Interviewer: The target is a DUF4251 domain-containing protein from Chitinophagaceae: MKQWTALSIIALAFAACGTPKTYFNATVRNTIEANQLPINQVQFYVDRDVELKREVASGSTKVSAGVVKLENGRFVNIITLKKNTPGVCIKTYPDKMDISFEVGDGKFLTFGKLKRDDRAPYTLYADSWHNDMGAITYDGKQYYILARGSEARLMIKKSVLNSSKVEKREMKGRKVTG

The starting design is a 77-residue minibinder: ETARQLARRLMARIREVRKTASPELARAYDEMLVAAQAYLDGDPTGFSRIADAIAGSGADDSVILLHSRMRNQMQLQ

Here is the predicted structure of the unmutated complex.
Amino acid sequence: MKQWTALSIIALAFAACGTPKTYFNATVRNTIEANQLPINQVQFYVDRDVELKREVASGSTKVSAGVVKLENGRFVNIITLKKNTPGVCIKTYPDKMDISFEVGDGKFLTFGKLKRDDRAPYTLYADSWHNDMGAITYDGKQYYILARGSEARLMIKKSVLNSSKVEKREMKGRKVTG
Amino acid sequence: ETARQLARRLMARIREVRKTASPELARAYDEMLVAAQAYLDGDPTGFSRIADAIAGSGADDSVILLHSRMRNQMQLQ
Repeated sequence: MKQWTALSIIALAFAACGTPKTYFNATVRNTIEANQLPINQVQFYVDRDVELKREVASGSTKVSAGVVKLENGRFVNIITLKKNTPGVCIKTYPDKMDISFEVGDGKFLTFGKLKRDDRAPYTLYADSWHNDMGAITYDGKQYYILARGSEARLMIKKSVLNSSKVEKREMKGRKVTG
Repeated sequence: ETARQLARRLMARIREVRKTASPELARAYDEMLVAAQAYLDGDPTGFSRIADAIAGSGADDSVILLHSRMRNQMQLQ
């Protein structure tokens, strides 16, 4: 067996490991809905890490996982959504979608389209803005979206758009009688 | 605050942080300024060009956040 043949096979196997994705926008959503694919059966992903930050009063509240102590006695709770974490749509709106990346009531992020651009990707949506930082409610608490993830965009696998579903039926006809 | 008001604030912030930027980052900031002005002048490509210039540039967090706030207004209106 020649070594160059074995190397070629190994290299091809590694090159084939990627799963192609495309950005999710209103045009893509319209295609999915027109093909009657239930949106809650589509696997969603984000294109970058998202970090949510909440300050917790020192000494008065048990902190959850991911909290980092700060100088002056303040604690921070940080929740991280990693790039390519799989999510599911749990609620749709005309111009927005709630995507859940972990089980639990109130554990979702909202992504929305631009009002006047159906080709732009659905991007992370903030409920309100304080000192130019976007805020959301997550798991019943207010979190701030850190800058690097504030522009996170929604993605799907390209194969969702390549799925063929053919439904055929024939009109059976009607005869003149009674 | 409108998306146009935020674009003006974005441009002002970019000019401030540009003063201490490396040459490569300053070039990215100049592209952001051109794109933001194009947006204000009614060029339909202006907004997407701001995002393109920010990507991978190492822009200051305040610039990224103002751009994100601008996009949020465009999601609302």

Where do they meet?

Designer: Mostly along the binder's fourth helix, which lies against target strands, loops and a helix. Its early residues meet target A147 and R148, its middle meets W129, D132 and E151, and its end reaches L114 and Y125. Every structure here, and every gain, loss or lack of change in binding, is computed rather than measured.

Interviewer: What happens with binder mutations D to G at position 61 and R to D at position 71?

Designer: They are predicted to diminish binding greatly, so the start remains the current lead. Binder D61 and R71 form salt bridges with target R148 and E151, respectively. The variant cannot be placed reliably, but removing one charge and reversing the other plausibly spoils both pairings.

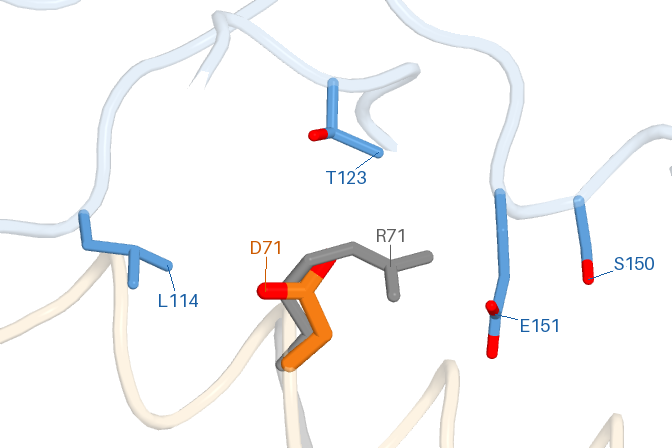
R to D at position 71, overlaid on the earlier pose near target T123 and E151, with the old side chain gray, the new orange and target residues blue. Only one of the repeated predictions is pictured each time, with dashes for its possible hydrogen bonds; the description keeps to bonds found in a majority of the models.

Interviewer: And Q to M at position 75?

Designer: This is predicted to boost binding and becomes the current lead. Near the end of helix 4, glutamine hydrogen-bonds to the backbone of target G112 and T123. Methionine instead nestles against target G112, K113, L114, T123 and Y125, suggesting that a flexible, nonpolar chain suits this patch.

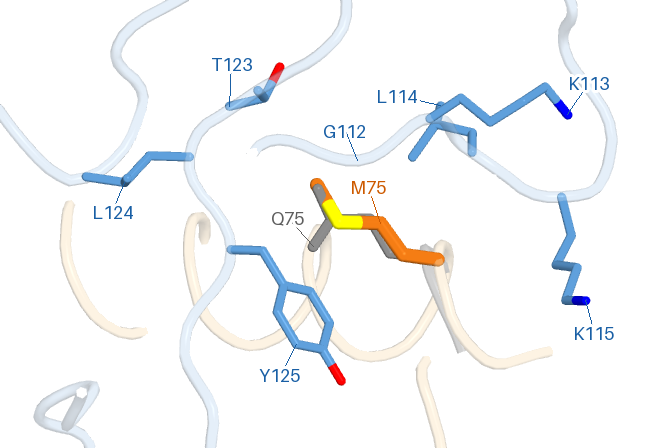
Q to M at position 75, among target G112, L114, T123 and Y125.

Interviewer: What about L to K at position 66 with M to V at position 74?

Designer: Predicted binding diminishes, so neither is kept. Lysine adds a salt bridge to target D132, but binder R9 loses its own. Valine contacts target L114 but lacks methionine's backbone hydrogen bond to target K115. Either exchange could be responsible.

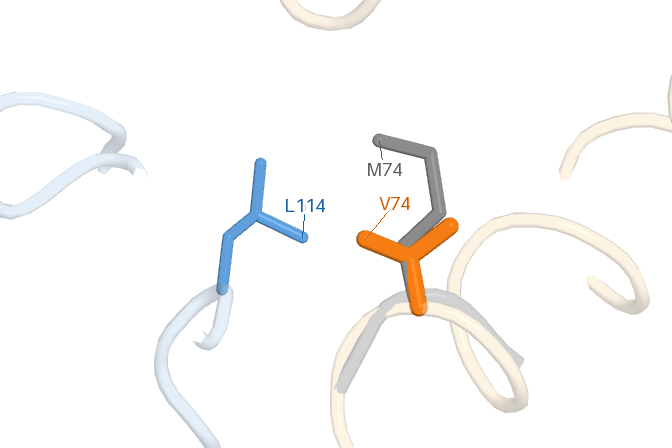
M to V at position 74, beside target L114.

Interviewer: How does D to A at position 61 fare?

Designer: It is predicted to diminish binding and is dropped. At the start of helix 4, aspartate rests against target A147, which alanine only grazes. Aspartate may also stabilize the helix's first turn.

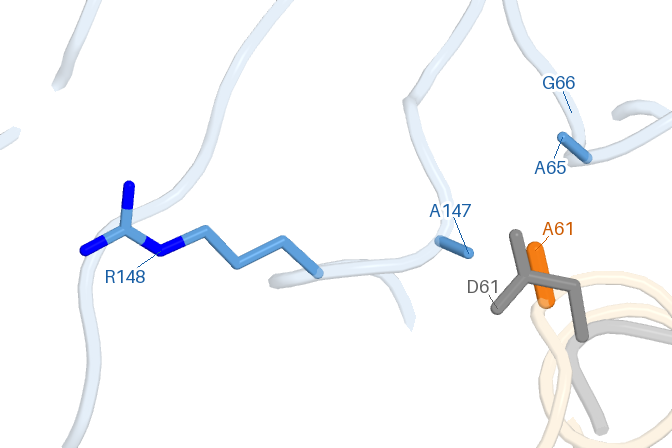
D to A at position 61, near target A147 and R148.

Interviewer: And D to E at position 61 with R to K at position 69?

Designer: Together they are predicted to diminish binding sharply, and the current lead stands. Binder D61 contacts target A147, while binder R69 meets target W129 and D132. Both charges survive, so shape may matter, but there is no dependable pose to explain the result.

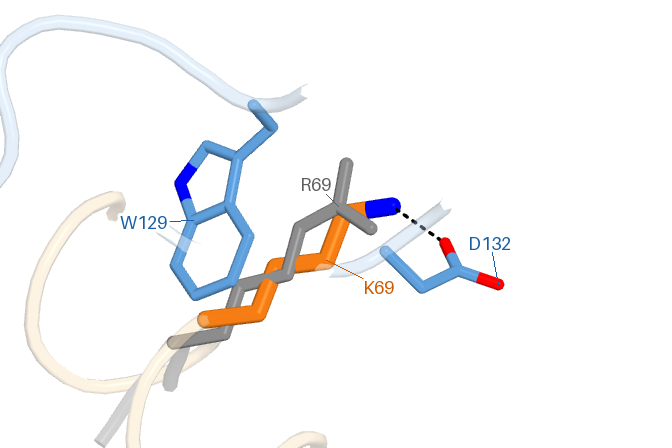
R to K at position 69, near target W129 and D132.

Interviewer: What comes of G to D at position 58 and S to H at position 68?

Designer: Predicted binding holds about level, so neither carries forward. The loop aspartate only brushes target R148. Histidine trades serine's hydrogen bonds with target S150 and E151 for one to the target's L124 backbone and contact with W129, perhaps an even exchange.

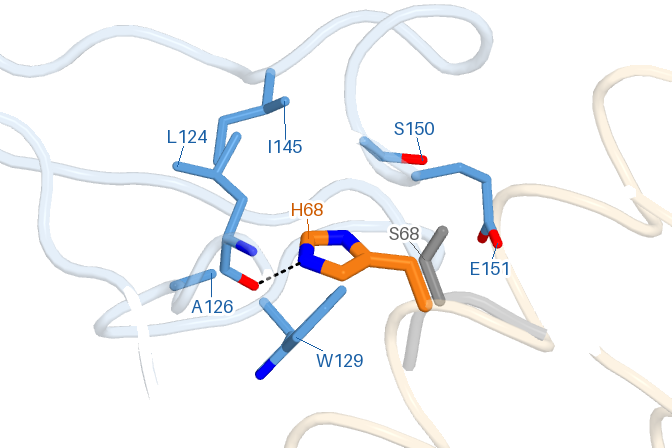
S to H at position 68, among target L124, W129, S150 and E151.

Interviewer: What about F to P at position 47 and S to E at position 48?

Designer: This pair is predicted to boost binding and enters the current lead. In helix 3, proline gives up most of phenylalanine's contact with target L114. Glutamate, where serine has no steady partner, lies against target A120 and P121 and forms a salt bridge with R153. Binder D52 also pairs with that arginine. These charge pairs may drive the gain, though neither mutation is isolated.

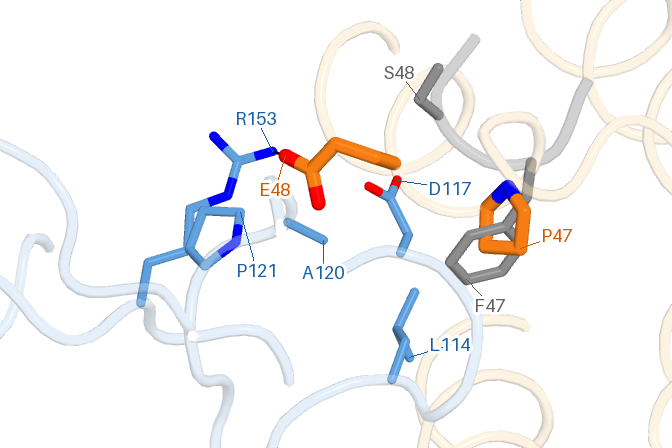
S to E at position 48 and F to P at position 47, near target L114, P121 and R153.

Interviewer: And P to V at position 47 with M to V at position 74?

Designer: Little change is predicted, and the current lead stays. Both valines touch target L114, while binder position 74 loses its backbone bond to target K115. The effects may offset each other.

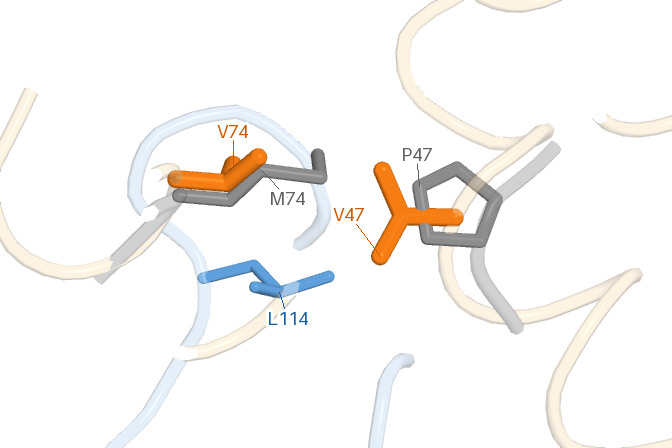
M to V at position 74 and P to V at position 47, beside target L114.

Interviewer: How about A to S at position 51 with D to L at position 61?

Designer: Modelled binding diminishes greatly, so both are dropped. Binder A51 skims target E151 and R153, and binder D61 sits against target A147. With no trustworthy pose the cause is uncertain, although D61 is again replaced.

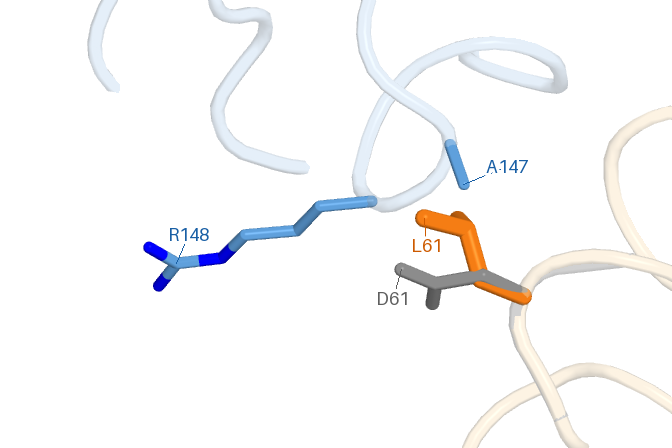
D to L at position 61, overlaid on the earlier pose near target A147 and R148.

Interviewer: What follows from M to L at position 74 and Q to E at position 77?

Designer: A boost in binding is predicted, making this the current lead. Leucine keeps the backbone bond to target K115 but loses contact with L114. The terminal glutamate lightly touches target K115 and R116, where its negative charge may help. The contacts alone do not explain the gain.

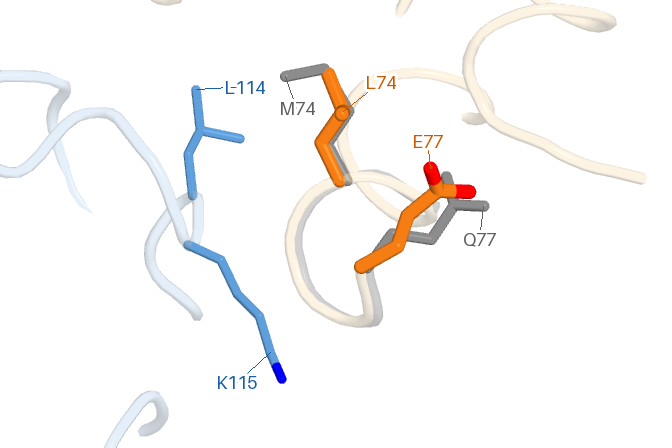
M to L at position 74 and Q to E at position 77, with target L114 and K115.

Interviewer: And D to Q at position 61 with L to Y at position 74?

Designer: They are predicted to diminish binding severely and are not kept. Glutamine still meets target A147 but lacks aspartate's charge. Tyrosine leans on target L114 and R116 without the backbone bond to K115. Either loss could matter.

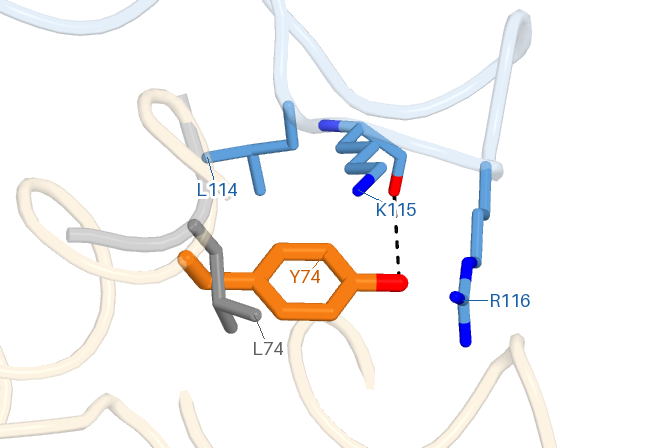
L to Y at position 74, near target L114, K115 and R116.

Interviewer: What does E to N at position 48 do?

Designer: It leaves predicted binding about the same, so glutamate stays. Asparagine retains contact with target A120 and replaces the R153 salt bridge with a hydrogen bond. A neutral polar partner seems sufficient.

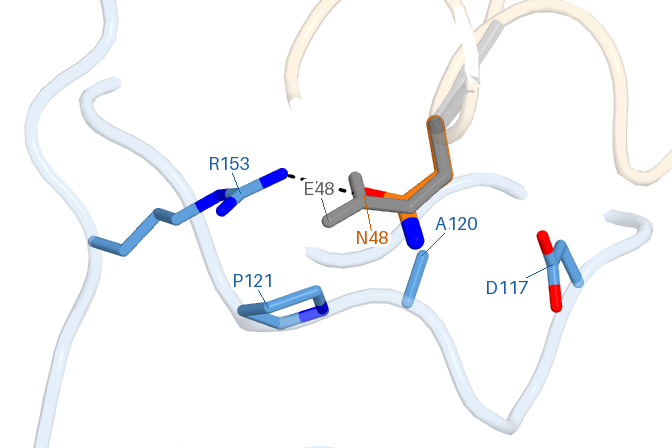
E to N at position 48, near target A120 and R153.

Interviewer: How about L to A at position 74 with L to D at position 76?

Designer: Expected binding hardly moves, and neither is adopted. Alanine preserves the backbone bond to target K115. Aspartate turns leucine's glancing contacts into a salt bridge with target K96 and a hydrogen bond to Y125, without evident net benefit.

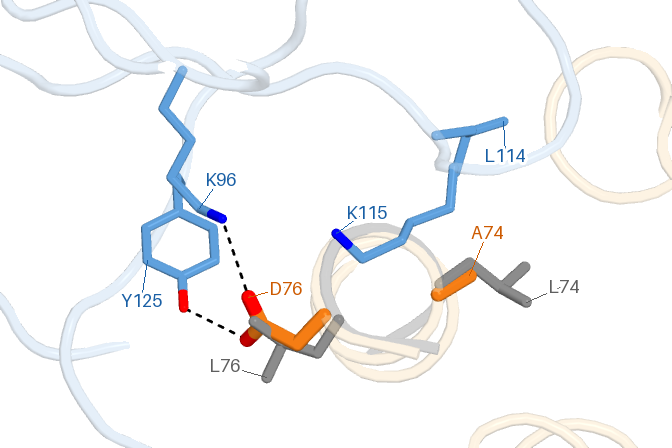
L to D at position 76 and L to A at position 74, near target K96, K115 and Y125.

Interviewer: And R to K at position 69 alone?

Designer: Predicted binding is essentially unchanged, so arginine remains. Lysine keeps both the contact with target W129 and the salt bridge to D132. This points to glutamate at binder position 61 as the likelier problem in the earlier paired trial, though the surrounding design differs.

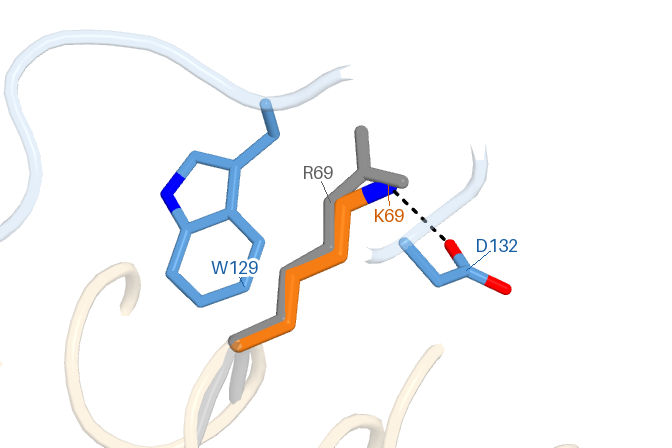
R to K at position 69, beside target W129 and D132.

Interviewer: What about R to N at position 9 with M to Y at position 75?

Designer: The combination is predicted to diminish binding and is set aside. Binder helix 1 loses its salt bridge to target D132. The bulkier tyrosine reaches target D95 and K96 but leaves K113 and T123. The trial cannot separate those effects.

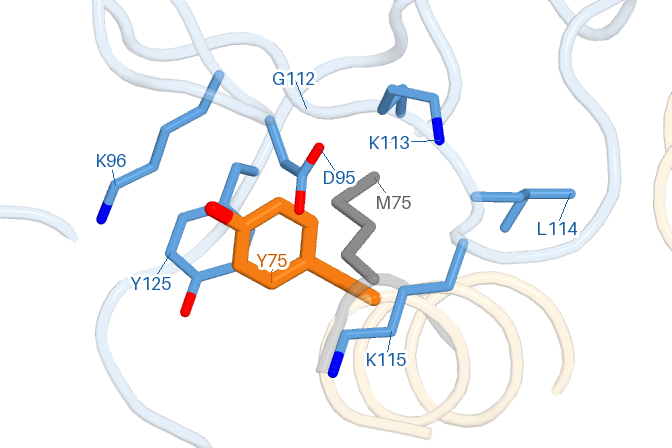
M to Y at position 75, among target D95, K96, G112 and Y125.

Interviewer: And R to N at position 69 with L to E at position 76?

Designer: Binding is predicted to stay much the same, leaving the current lead in place. Asparagine still touches target W129 but loses the D132 salt bridge. Glutamate gains one with target K96, plus a hydrogen bond to Y125, which may compensate.

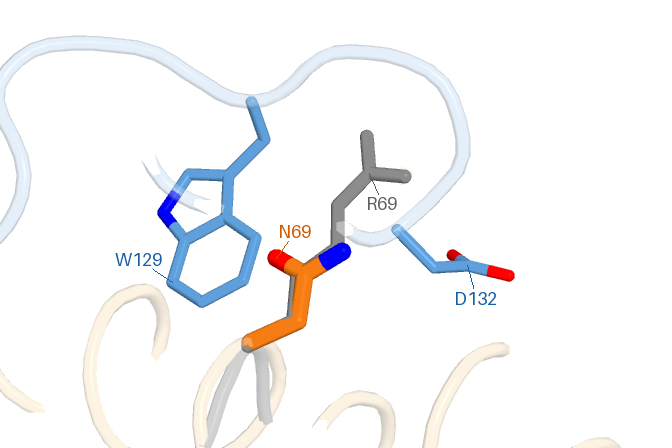
R to N at position 69, near target W129 and D132.

Interviewer: Which design comes out best?

Designer: The one carrying P47, E48, L74, M75 and E77, which together are predicted to boost binding greatly over the start, with a confidently modelled interface: ETARQLARRLMARIREVRKTASPELARAYDEMLVAAQAYLDGDPTGPERIADAIAGSGADDSVILLHSRMRNQLMLE

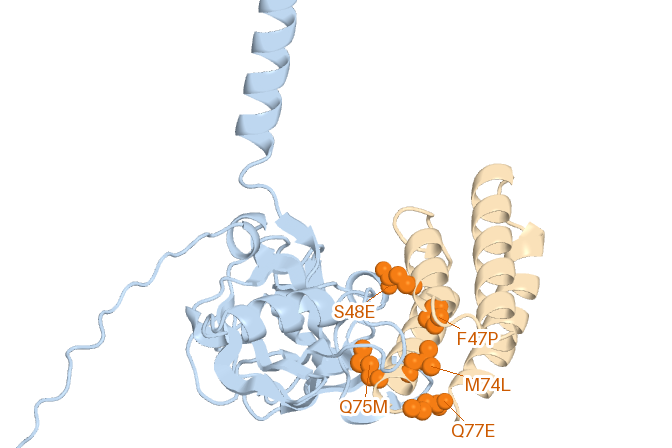
The final complex, with the target pale blue, the binder pale orange and side chains that differ from the start as orange spheres.

Interviewer: What does this target want from a binder?

Designer: The predictions favor an interface carried by helix 4, with aspartate at position 61 beside target A147 and flexible, nonpolar methionine at 75 against target G112, T123 and Y125. Binder I64 and L65 add nonpolar contact and H67 and N72 add hydrogen bonds, though none of these is varied. Leucine at binder position 74 appears to suit the backbone bond to target K115, and helix 3 offers target R153 acidic or polar partners at 48 and 52.

Binder positions 68, 69 and 76 look more tolerant. Above all, the predictions argue against replacing D61, since every variant lacking it fares worse. They also caution against aspartate at 71, tyrosine at 74 or 75, and losing the salt bridge between binder R9 and target D132, although that evidence comes only from paired mutations.